A binder to this site on the PTB domain of human epidermal growth factor receptor kinase substrate 8-like protein 1 faced a mixed chemical problem. Aromatic and aliphatic side chains lay beside charged ones and stretches of accessible backbone, so covering the greasy surface risked stripping water from polar groups that would then need new partners.

Target sequence: QYPVNHLVTFCLGEDDGVHTVEDASRKLAVMDSQGRVWAQEMLLRVSPDHVTLLDPASKEELESYPLGAIVRCDAVMPPGRSRSLLLLVCQEPERAQPDVHFFQGLRLGAELIREDIQGALHNYRSGRGE

Starting nanobody (VHH, 126 residues): EVQLVESGGGLVQPGGSLRLSCAASGFTFDPKDWIHWVRRAPGKGEELVARIRPGSGITYYADSVKGRFTISADISKNTAYLQMNSLRVEDTAVYYCARYGLGGDDDSNDGLNYHWGQGTLVTVSS

Backbone model:
Amino acid sequence: QYPVNHLVTFCLGEDDGVHTVEDASRKLAVMDSQGRVWAQEMLLRVSPDHVTLLDPASKEELESYPLGAIVRCDAVMPPGRSRSLLLLVCQEPERAQPDVHFFQGLRLGAELIREDIQGALHNYRSGRGE
Amino acid sequence: EVQLVESGGGLVQPGGSLRLSCAASGFTFDPKDWIHWVRRAPGKGEELVARIRPGSGITYYADSVKGRFTISADISKNTAYLQMNSLRVEDTAVYYCARYGLGGDDDSNDGLNYHWGQGTLVTVSS
Repeated sequence: QYPVNHLVTFCLGEDDGVHTVEDASRKLAVMDSQGRVWAQEMLLRVSPDHVTLLDPASKEELESYPLGAIVRCDAVMPPGRSRSLLLLVCQEPERAQPDVHFFQGLRLGAELIREDIQGALHNYRSGRGE
Repeated sequence: EVQLVESGGGLVQPGGSLRLSCAASGFTFDPKDWIHWVRRAPGKGEELVARIRPGSGITYYADSVKGRFTISADISKNTAYLQMNSLRVEDTAVYYCARYGLGGDDDSNDGLNYHWGQGTLVTVSS
């Protein structure tokens, strides 16, 4: 489990020019400069079939993303940040458009969390013969 | 039309109490959403004061308000509240209610999972 801060989630392809991950990164930087990014501490758990977000105090599941819905997982450095952020793009089958989630690692950096998720994705896809 | 409307602000003496309300219209609070109270003091940026996840009752508070402020939500009334006790001059600000989710449905015009109210002024002064 990784202590992280959730920073913001964007729905890609919604109104007013947030259509790509690059757009989302620029929007995050603008929100940062305005003081409108409100970090929320969570625990991020990587399992063989899901990435799950938990409340640190109660351990209640807040959200869970099936690995099959994760389209992209990267570490990125938006303008105005001195540390990489974890970027997770999720496209669930029932949704018209994907979401982009930005997280900051609290103990371990975004690169290590990305590597763990990428390893889980690789194992998931290999197990399915895809 | 999606709206959040804050009320309950006003002038109060130090040590006093106020209760703010945030009524949603055009949508229903989802138990999995987060409701925030944010304040902007004169000459300062925005500060997150408190937040609640209504379905679970999980709350968070800024250190500056712990023990004095209590956030709550009543999904059946589609309303969130901020009870402010032991008010201080430094609590003077415009208080905003905001809603966001971690994913799922989103109807924000700028790709954000956030909706903001118009704010209610709280002035703490002798």

All structures and outcomes below were predicted by computation, and none was checked by experiment. Numbering is sequential along each chain, without an antibody scheme, and residues belong to the nanobody unless labelled as the target's.

At the start, framework residues V38, L48 and W116 joined Y114 of CDR3 around target W38. W34 in CDR1 and R51 in CDR2 met target Q40, while CDR3 stretched across the target's strands to helical M31. This design was the first lead, and each mutant was built from the lead of its time.

In predicted binding, Y100F against the current lead ended with the advantage to the lead. Y100 in CDR3 had rested on target H6, whereas the mutant could not be placed reliably on the target. Since only the hydroxyl was removed, a polar group at this position may have mattered.

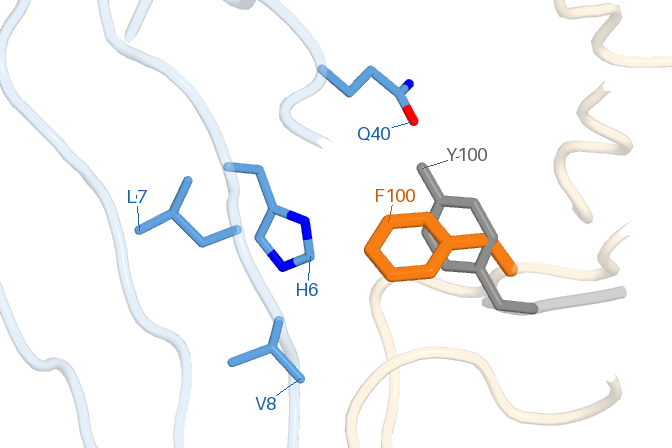
Y100F beside target H6, L7, V8 and Q40, with the old side chain gray, the new one orange and target residues blue. Here and below, any dashes link polar atoms that lie close in one sampled model; a bond that most other predictions lack is treated as absent in the text.

The W34Y mutant was predicted to perform worse than the current lead. The CDR1 tryptophan had lain against target Q40. Tyrosine's smaller ring may have covered that surface less well, but no dependable binding geometry emerged to confirm this.

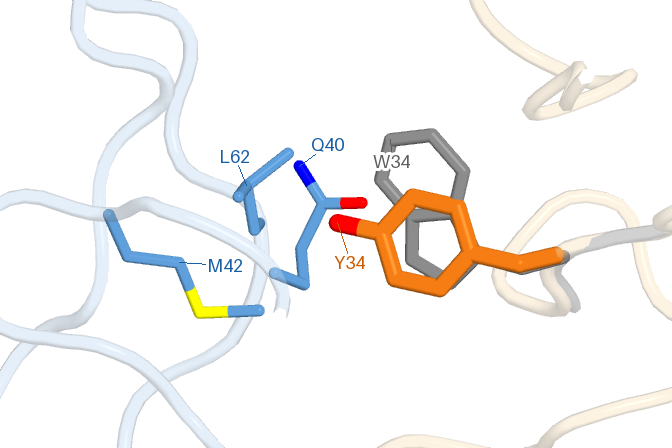
W34Y with target Q40, M42 and L62.

The computed effect of R53M, D110N and Y114I together was neutral, and the lead stayed. In CDR2, methionine kept the packing on target L62 but could not replace arginine's hydrogen bond to its backbone. In CDR3, residue 110 remained peripheral, and I114 met target V8 and M31 instead of target W38. Gains and losses may have cancelled.

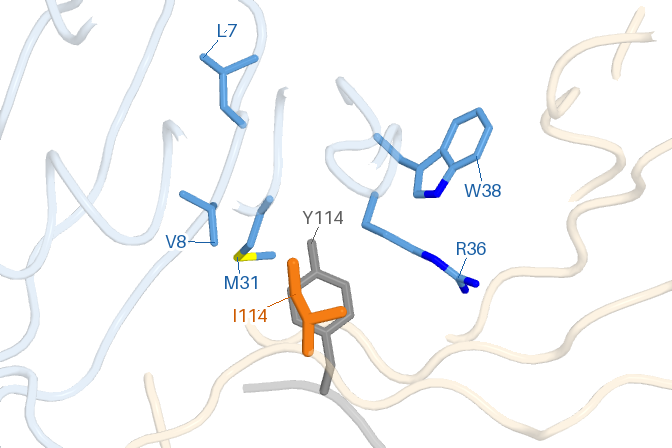
Y114I among target V8, M31, R36 and W38.

Comparing L102V with the current lead gave a large predicted advantage to the lead. L102 in CDR3 had nestled among target H6, M42 and E63, its backbone hydrogen-bonded to target T9 and H101. The mutant had no trustworthy placement. Valine, shorter and branched next to the backbone, probably could not reach as far into this site.

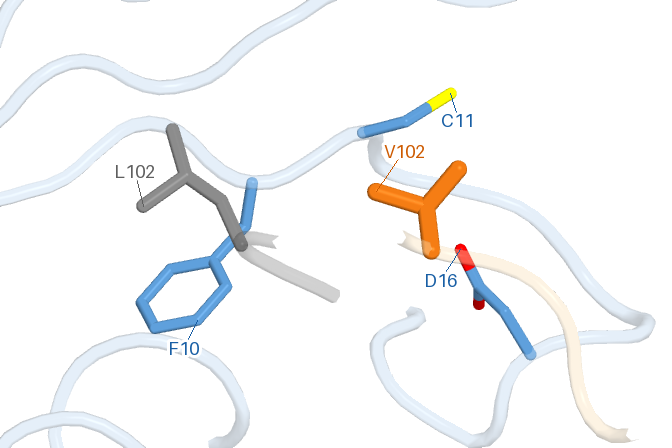
L102V near target F10, C11 and D16, with the old binder laid onto the new pose.

Against the target, the N109F mutant was modelled as performing worse than the current lead. N109 in CDR3 had only grazed target D15 and D16, and the mutant found no convincing binding mode. Such faint contacts did not explain the loss, although a hydrophobic ring may have been ill suited to those acidic surroundings.

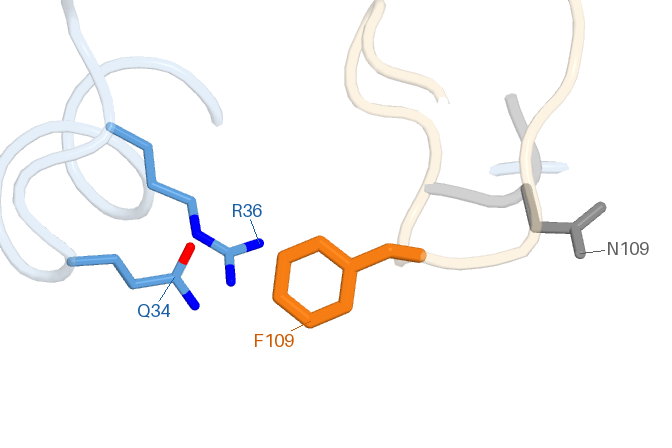
N109F near target Q34 and R36, with the old binder laid onto the new pose.

L102F had a neutral effect on predicted binding and was not kept. The ring preserved leucine's packing partners and also reached target L53, while the backbone retained its hydrogen bond to target T9 but lost the one to target H101. The site evidently had room for a larger hydrophobe, though size alone brought no gain.

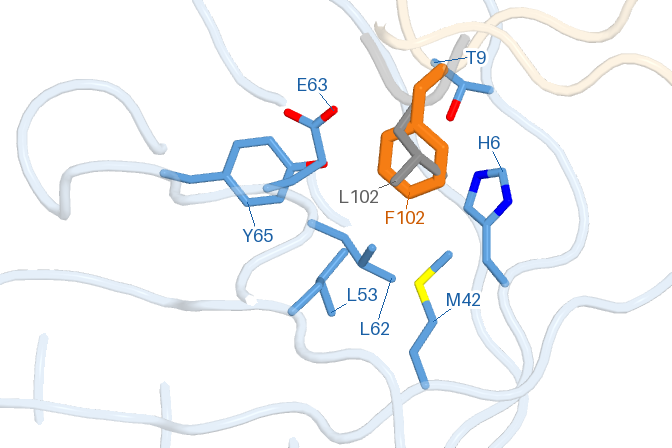
L102F among target H6, T9, M42, L53 and E63.

N113L versus the current lead was a computed tie, leaving the lead unchanged. Where this CDR3 asparagine had brushed target T9, leucine lay against target T9, C11 and D99. The nanobody also shifted, taking L112 off target F10 and Y114 off target W38, which may have offset the added packing.

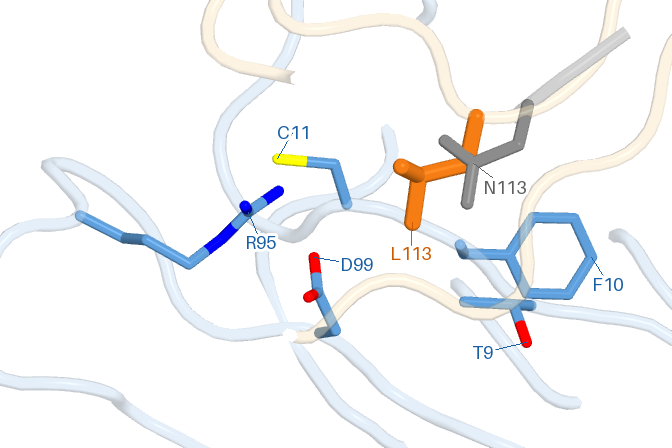
N113L with target T9, C11 and D99.

The mutant carrying R53K, Y100H and N109K was predicted to perform on par with the current lead and was set aside. K53 reproduced arginine's packing and hydrogen bond to target L62, K109 stayed at the fringe, and H100 only skimmed target H6 through T9. Elsewhere, K32 gained a salt bridge to target E92 but approached the like charge of target R95. Histidine's polarity may have suited position 100 better than phenylalanine had, though the accompanying mutations clouded that comparison.

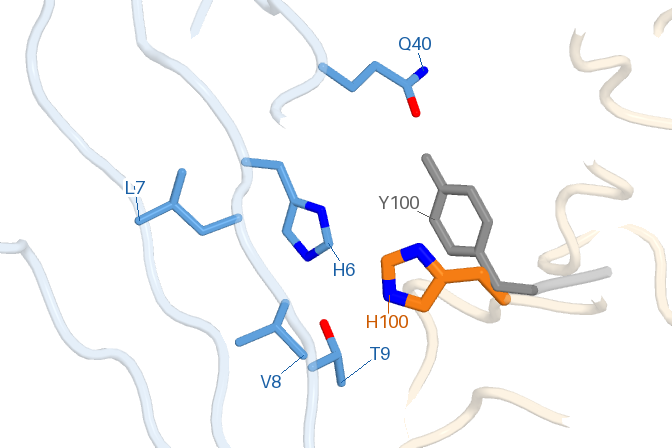
Y100H beside target H6, L7, V8 and T9.

The combined effect of L102F, D106P and N109D on predicted binding was favorable, and all three CDR3 mutations entered the lead. F102 sat among target H6, M42, L53, E63, Y65 and H101. P106 settled against target C11, which the aspartate had hardly reached, and D109 lay loosely by target G17 and V18. Proline may have stiffened the loop and helped seat the ring. L102F alone had tied, however, and no single mutation could be credited.

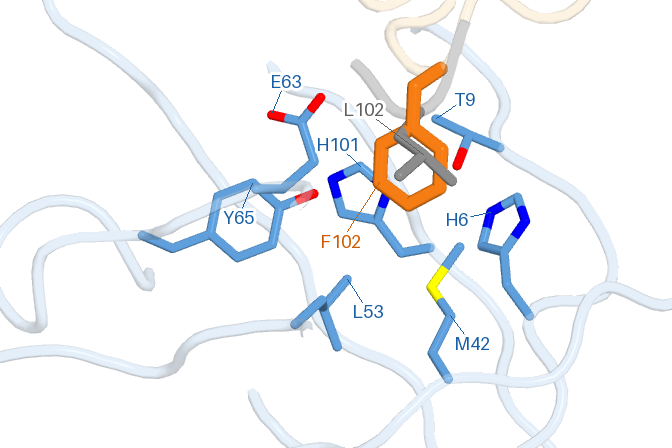
L102F among target H6, M42, L53, E63, Y65 and H101.

With G104S, D110E and G111P set against the current lead, the modelled advantage went to the lead. Within CDR3, G104 had made backbone hydrogen bonds to target R95 and D99, and G111 had paired with the backbone of target C11. These bonds disappeared as the nanobody shifted, although E110 formed a salt bridge with target K27 and P111 met target V8, F10 and M31. Replacing two flexible glycines, one with a residue lacking a backbone NH, plausibly distorted the loop, but the individual effects could not be separated.

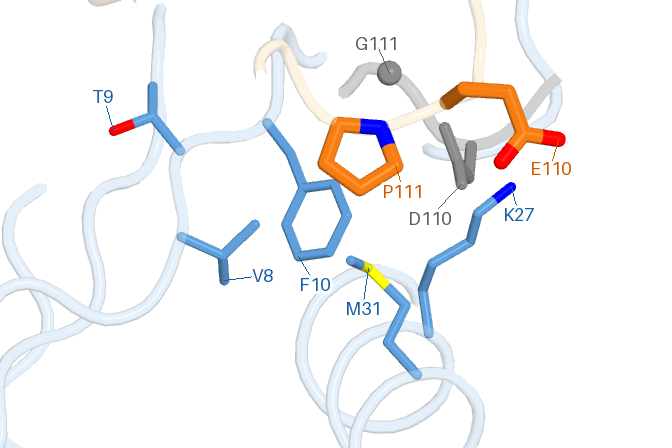
G111P and D110E with target V8, F10, K27 and M31, with the old binder laid onto the new pose.

The G103R mutant was predicted to perform better than the current lead and replaced it. Glycine had made little contact from this CDR3 position, whereas arginine formed salt bridges with target E63 and E92 and lay along target R95. The two acids presumably outweighed that nearby positive charge. N113 also gained a backbone pairing with target T9, while F102 lost its bond to that residue and R53 lost a salt bridge to target E63.

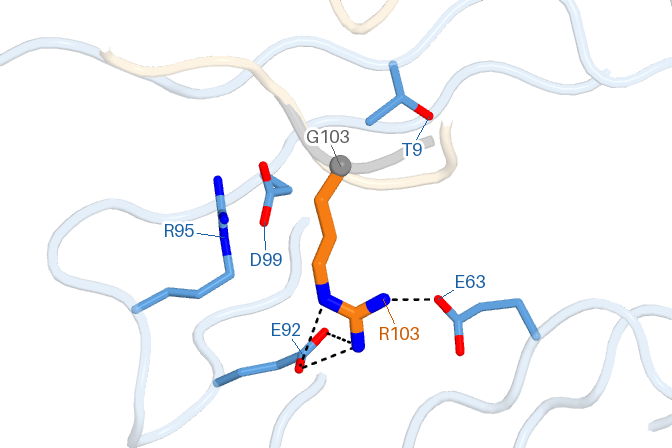
G103R with target E63, E92 and R95.

The effect of Y114V on computed binding was favorable, and it was carried forward. By this stage the CDR3 tyrosine had no persistent target contact, and valine made none either, so direct contacts did not explain the gain. The smaller residue may have let its neighbors settle: Y100 gained packing on target W38 and M42, and the F102 backbone bonded to target Y65, although R51 stopped packing against target Q40.

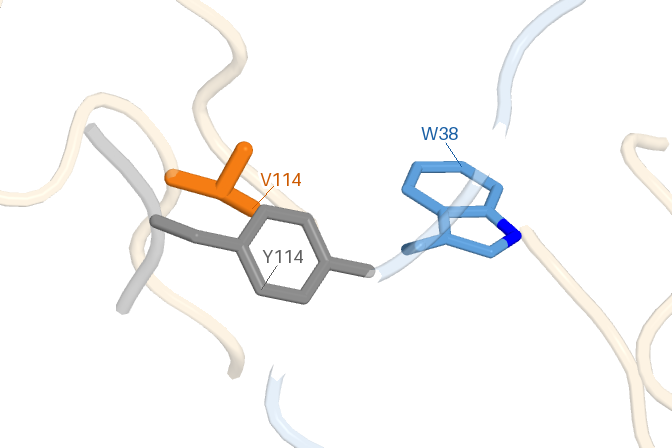
Y114V and target W38.

The reversion R103G versus the current lead came out as a predicted tie, so arginine stayed. Glycine gave up the salt bridges to target E63 and E92 along with the surrounding packing, but the nanobody moved and framework E46 paired with target R36. That alternative arrangement may have compensated, suggesting that arginine's benefit depended on the rest of the design.

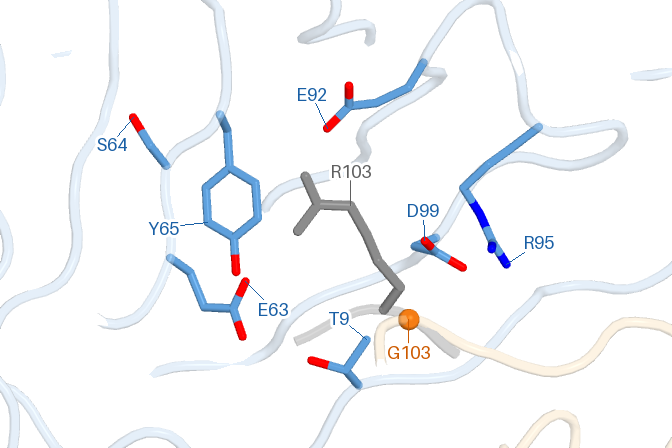
R103G with target E63, Y65, E92, R95 and D99.

The D110W mutant was expected to bind about as well as the current lead and was not adopted. Aspartate had made a salt bridge with target R36 and a backbone hydrogen bond to target K27. Tryptophan instead spread over target F10, K27 and M31, apparently an even exchange of polar bonds for hydrophobic burial.

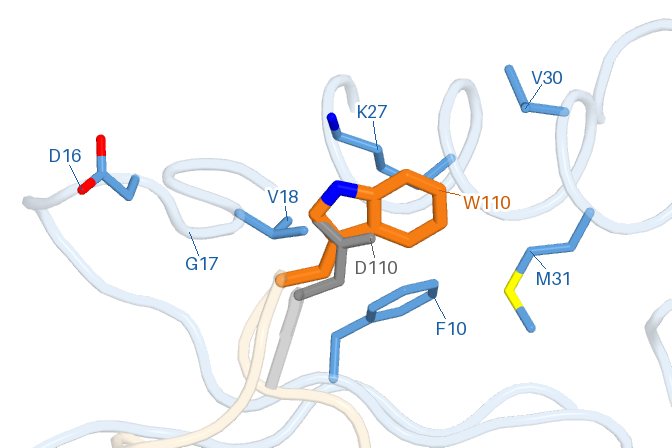
D110W against target F10, K27 and M31.

The modelled effect of F102Y was neutral, and phenylalanine remained. Of the former packing partners, target M42, L53, L62 and E63, tyrosine kept only the last, and the backbone bond to target Y65 was lost. A hydroxyl may have fitted the hydrophobic side chains less comfortably, but the contacts did not explain why this cost nothing overall.

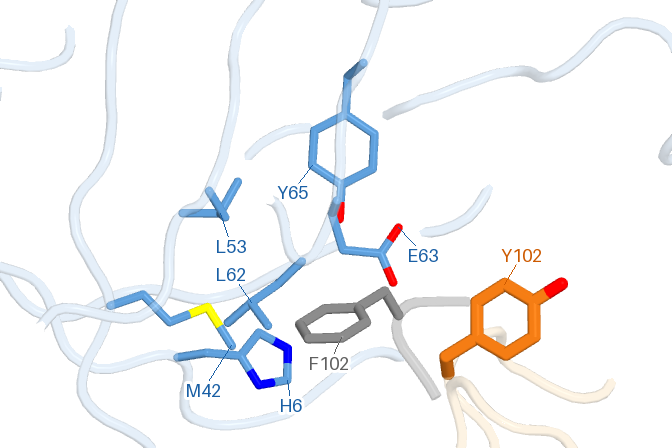
F102Y among target M42, L53, L62, E63 and Y65.

Between G111W and the current lead, predicted binding favored the lead by a wide margin. Tryptophan reached target D16, V18 and K27, but the backbone pairing with target C11 vanished, and in the shifted complex Y100 lost its hold on target H6. The bulky indole probably could not fit without displacing CDR3.

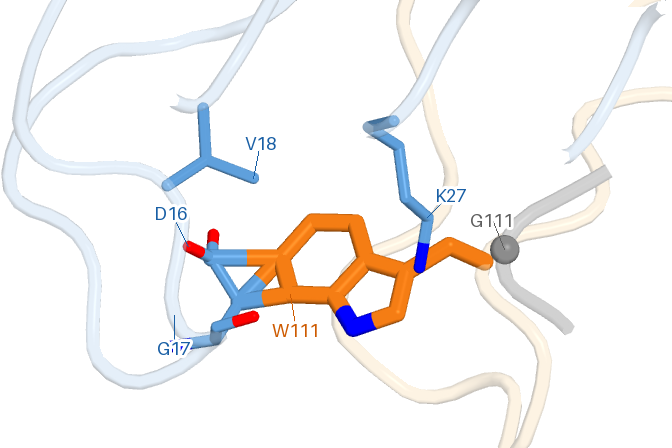
G111W near target D16, V18 and K27, with the old binder laid onto the new pose.

The G111Q mutant probably performed worse than the current lead in the predictions and was dropped. Glutamine preserved the backbone pairing with target C11 and added hydrogen bonds and packing at target C11 and V18. However, Y100 came away from target W38 and M42, and F102 lost its bond to target Y65. Accommodating a side chain here seemed to cost contacts elsewhere along the loop.

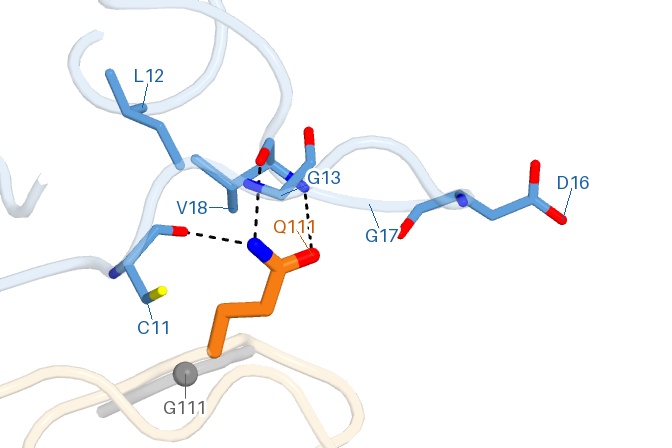
G111Q beside target C11, D16 and V18.

The computed effect of G104Y was probably detrimental, and the lead stood. The glycine's backbone bonds to target R95 and D99 gave way to a pairing with target T9, while the ring lay against target F10, D16, K27 and M31. The nanobody shifted, parting W34 from target L62 and V38 from target W38, so the new contacts appeared to come at the expense of established ones.

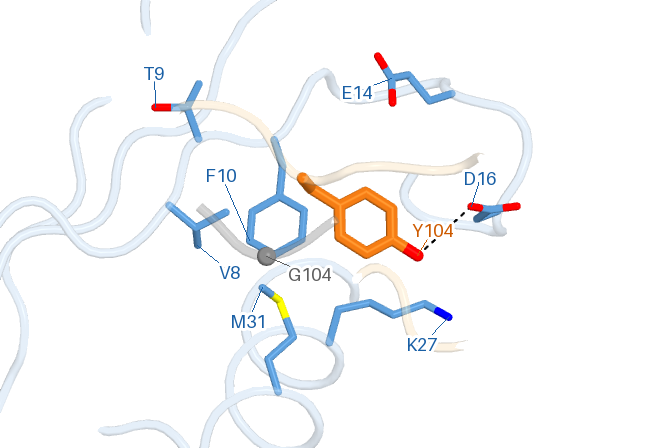
G104Y with target T9, F10, D16, K27 and M31, with the old binder laid onto the new pose.

The best design overall was the lead established by Y114V, carrying L102F, G103R, D106P, N109D and Y114V, all in CDR3. It was predicted to bind far better than the starting nanobody, with moderate confidence in the modelled interface.

Final sequence: EVQLVESGGGLVQPGGSLRLSCAASGFTFDPKDWIHWVRRAPGKGEELVARIRPGSGITYYADSVKGRFTISADISKNTAYLQMNSLRVEDTAVYYCARYGFRGDPDSDDGLNVHWGQGTLVTVSS

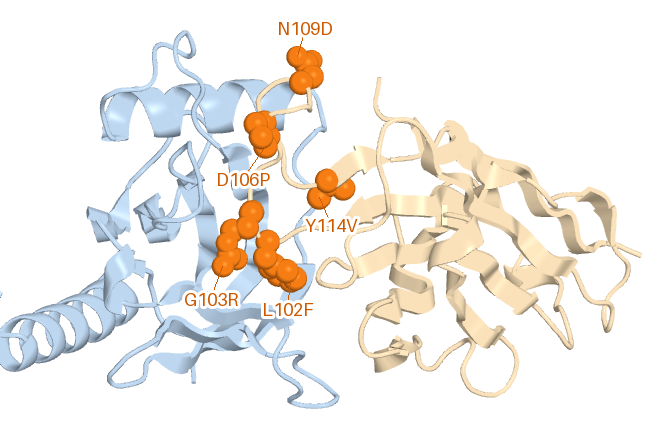
The whole final complex, with the target pale blue, the binder pale orange and side chains that differ from the start as orange spheres.

The predictions favored a CDR3 that combined hydrophobic packing with backbone hydrogen bonds. Position 102 suited leucine or an aromatic ring, with phenylalanine reaching target M42, L53, L62 and E63. Tyrosine at 100 offered a ring for target W38 and M42 and a hydrogen bond to target H6. Glycine was preferred at 104 and 111, where the backbone engaged target R95, D99 and C11, and N113 added a pairing with target T9. Arginine at 103 complemented target E63 and E92, though it was dispensable once the small valine occupied 114. P106 on target C11 and the peripheral D109 were supported only as part of a combination, and position 110 accepted either an acid or an indole. Outside CDR3, W34 and R51 covered target L62, R51 paired with target D55, and H36, V38, E46 and W116 surrounded target W38.

The predictions disfavored valine at 102, phenylalanine at 100 or 109, tyrosine at 34, and replacement of G104 or G111, most strongly tryptophan at 111. Added side-chain contacts tended to bring no predicted benefit when they disturbed the way the rest of the loop lay on the target.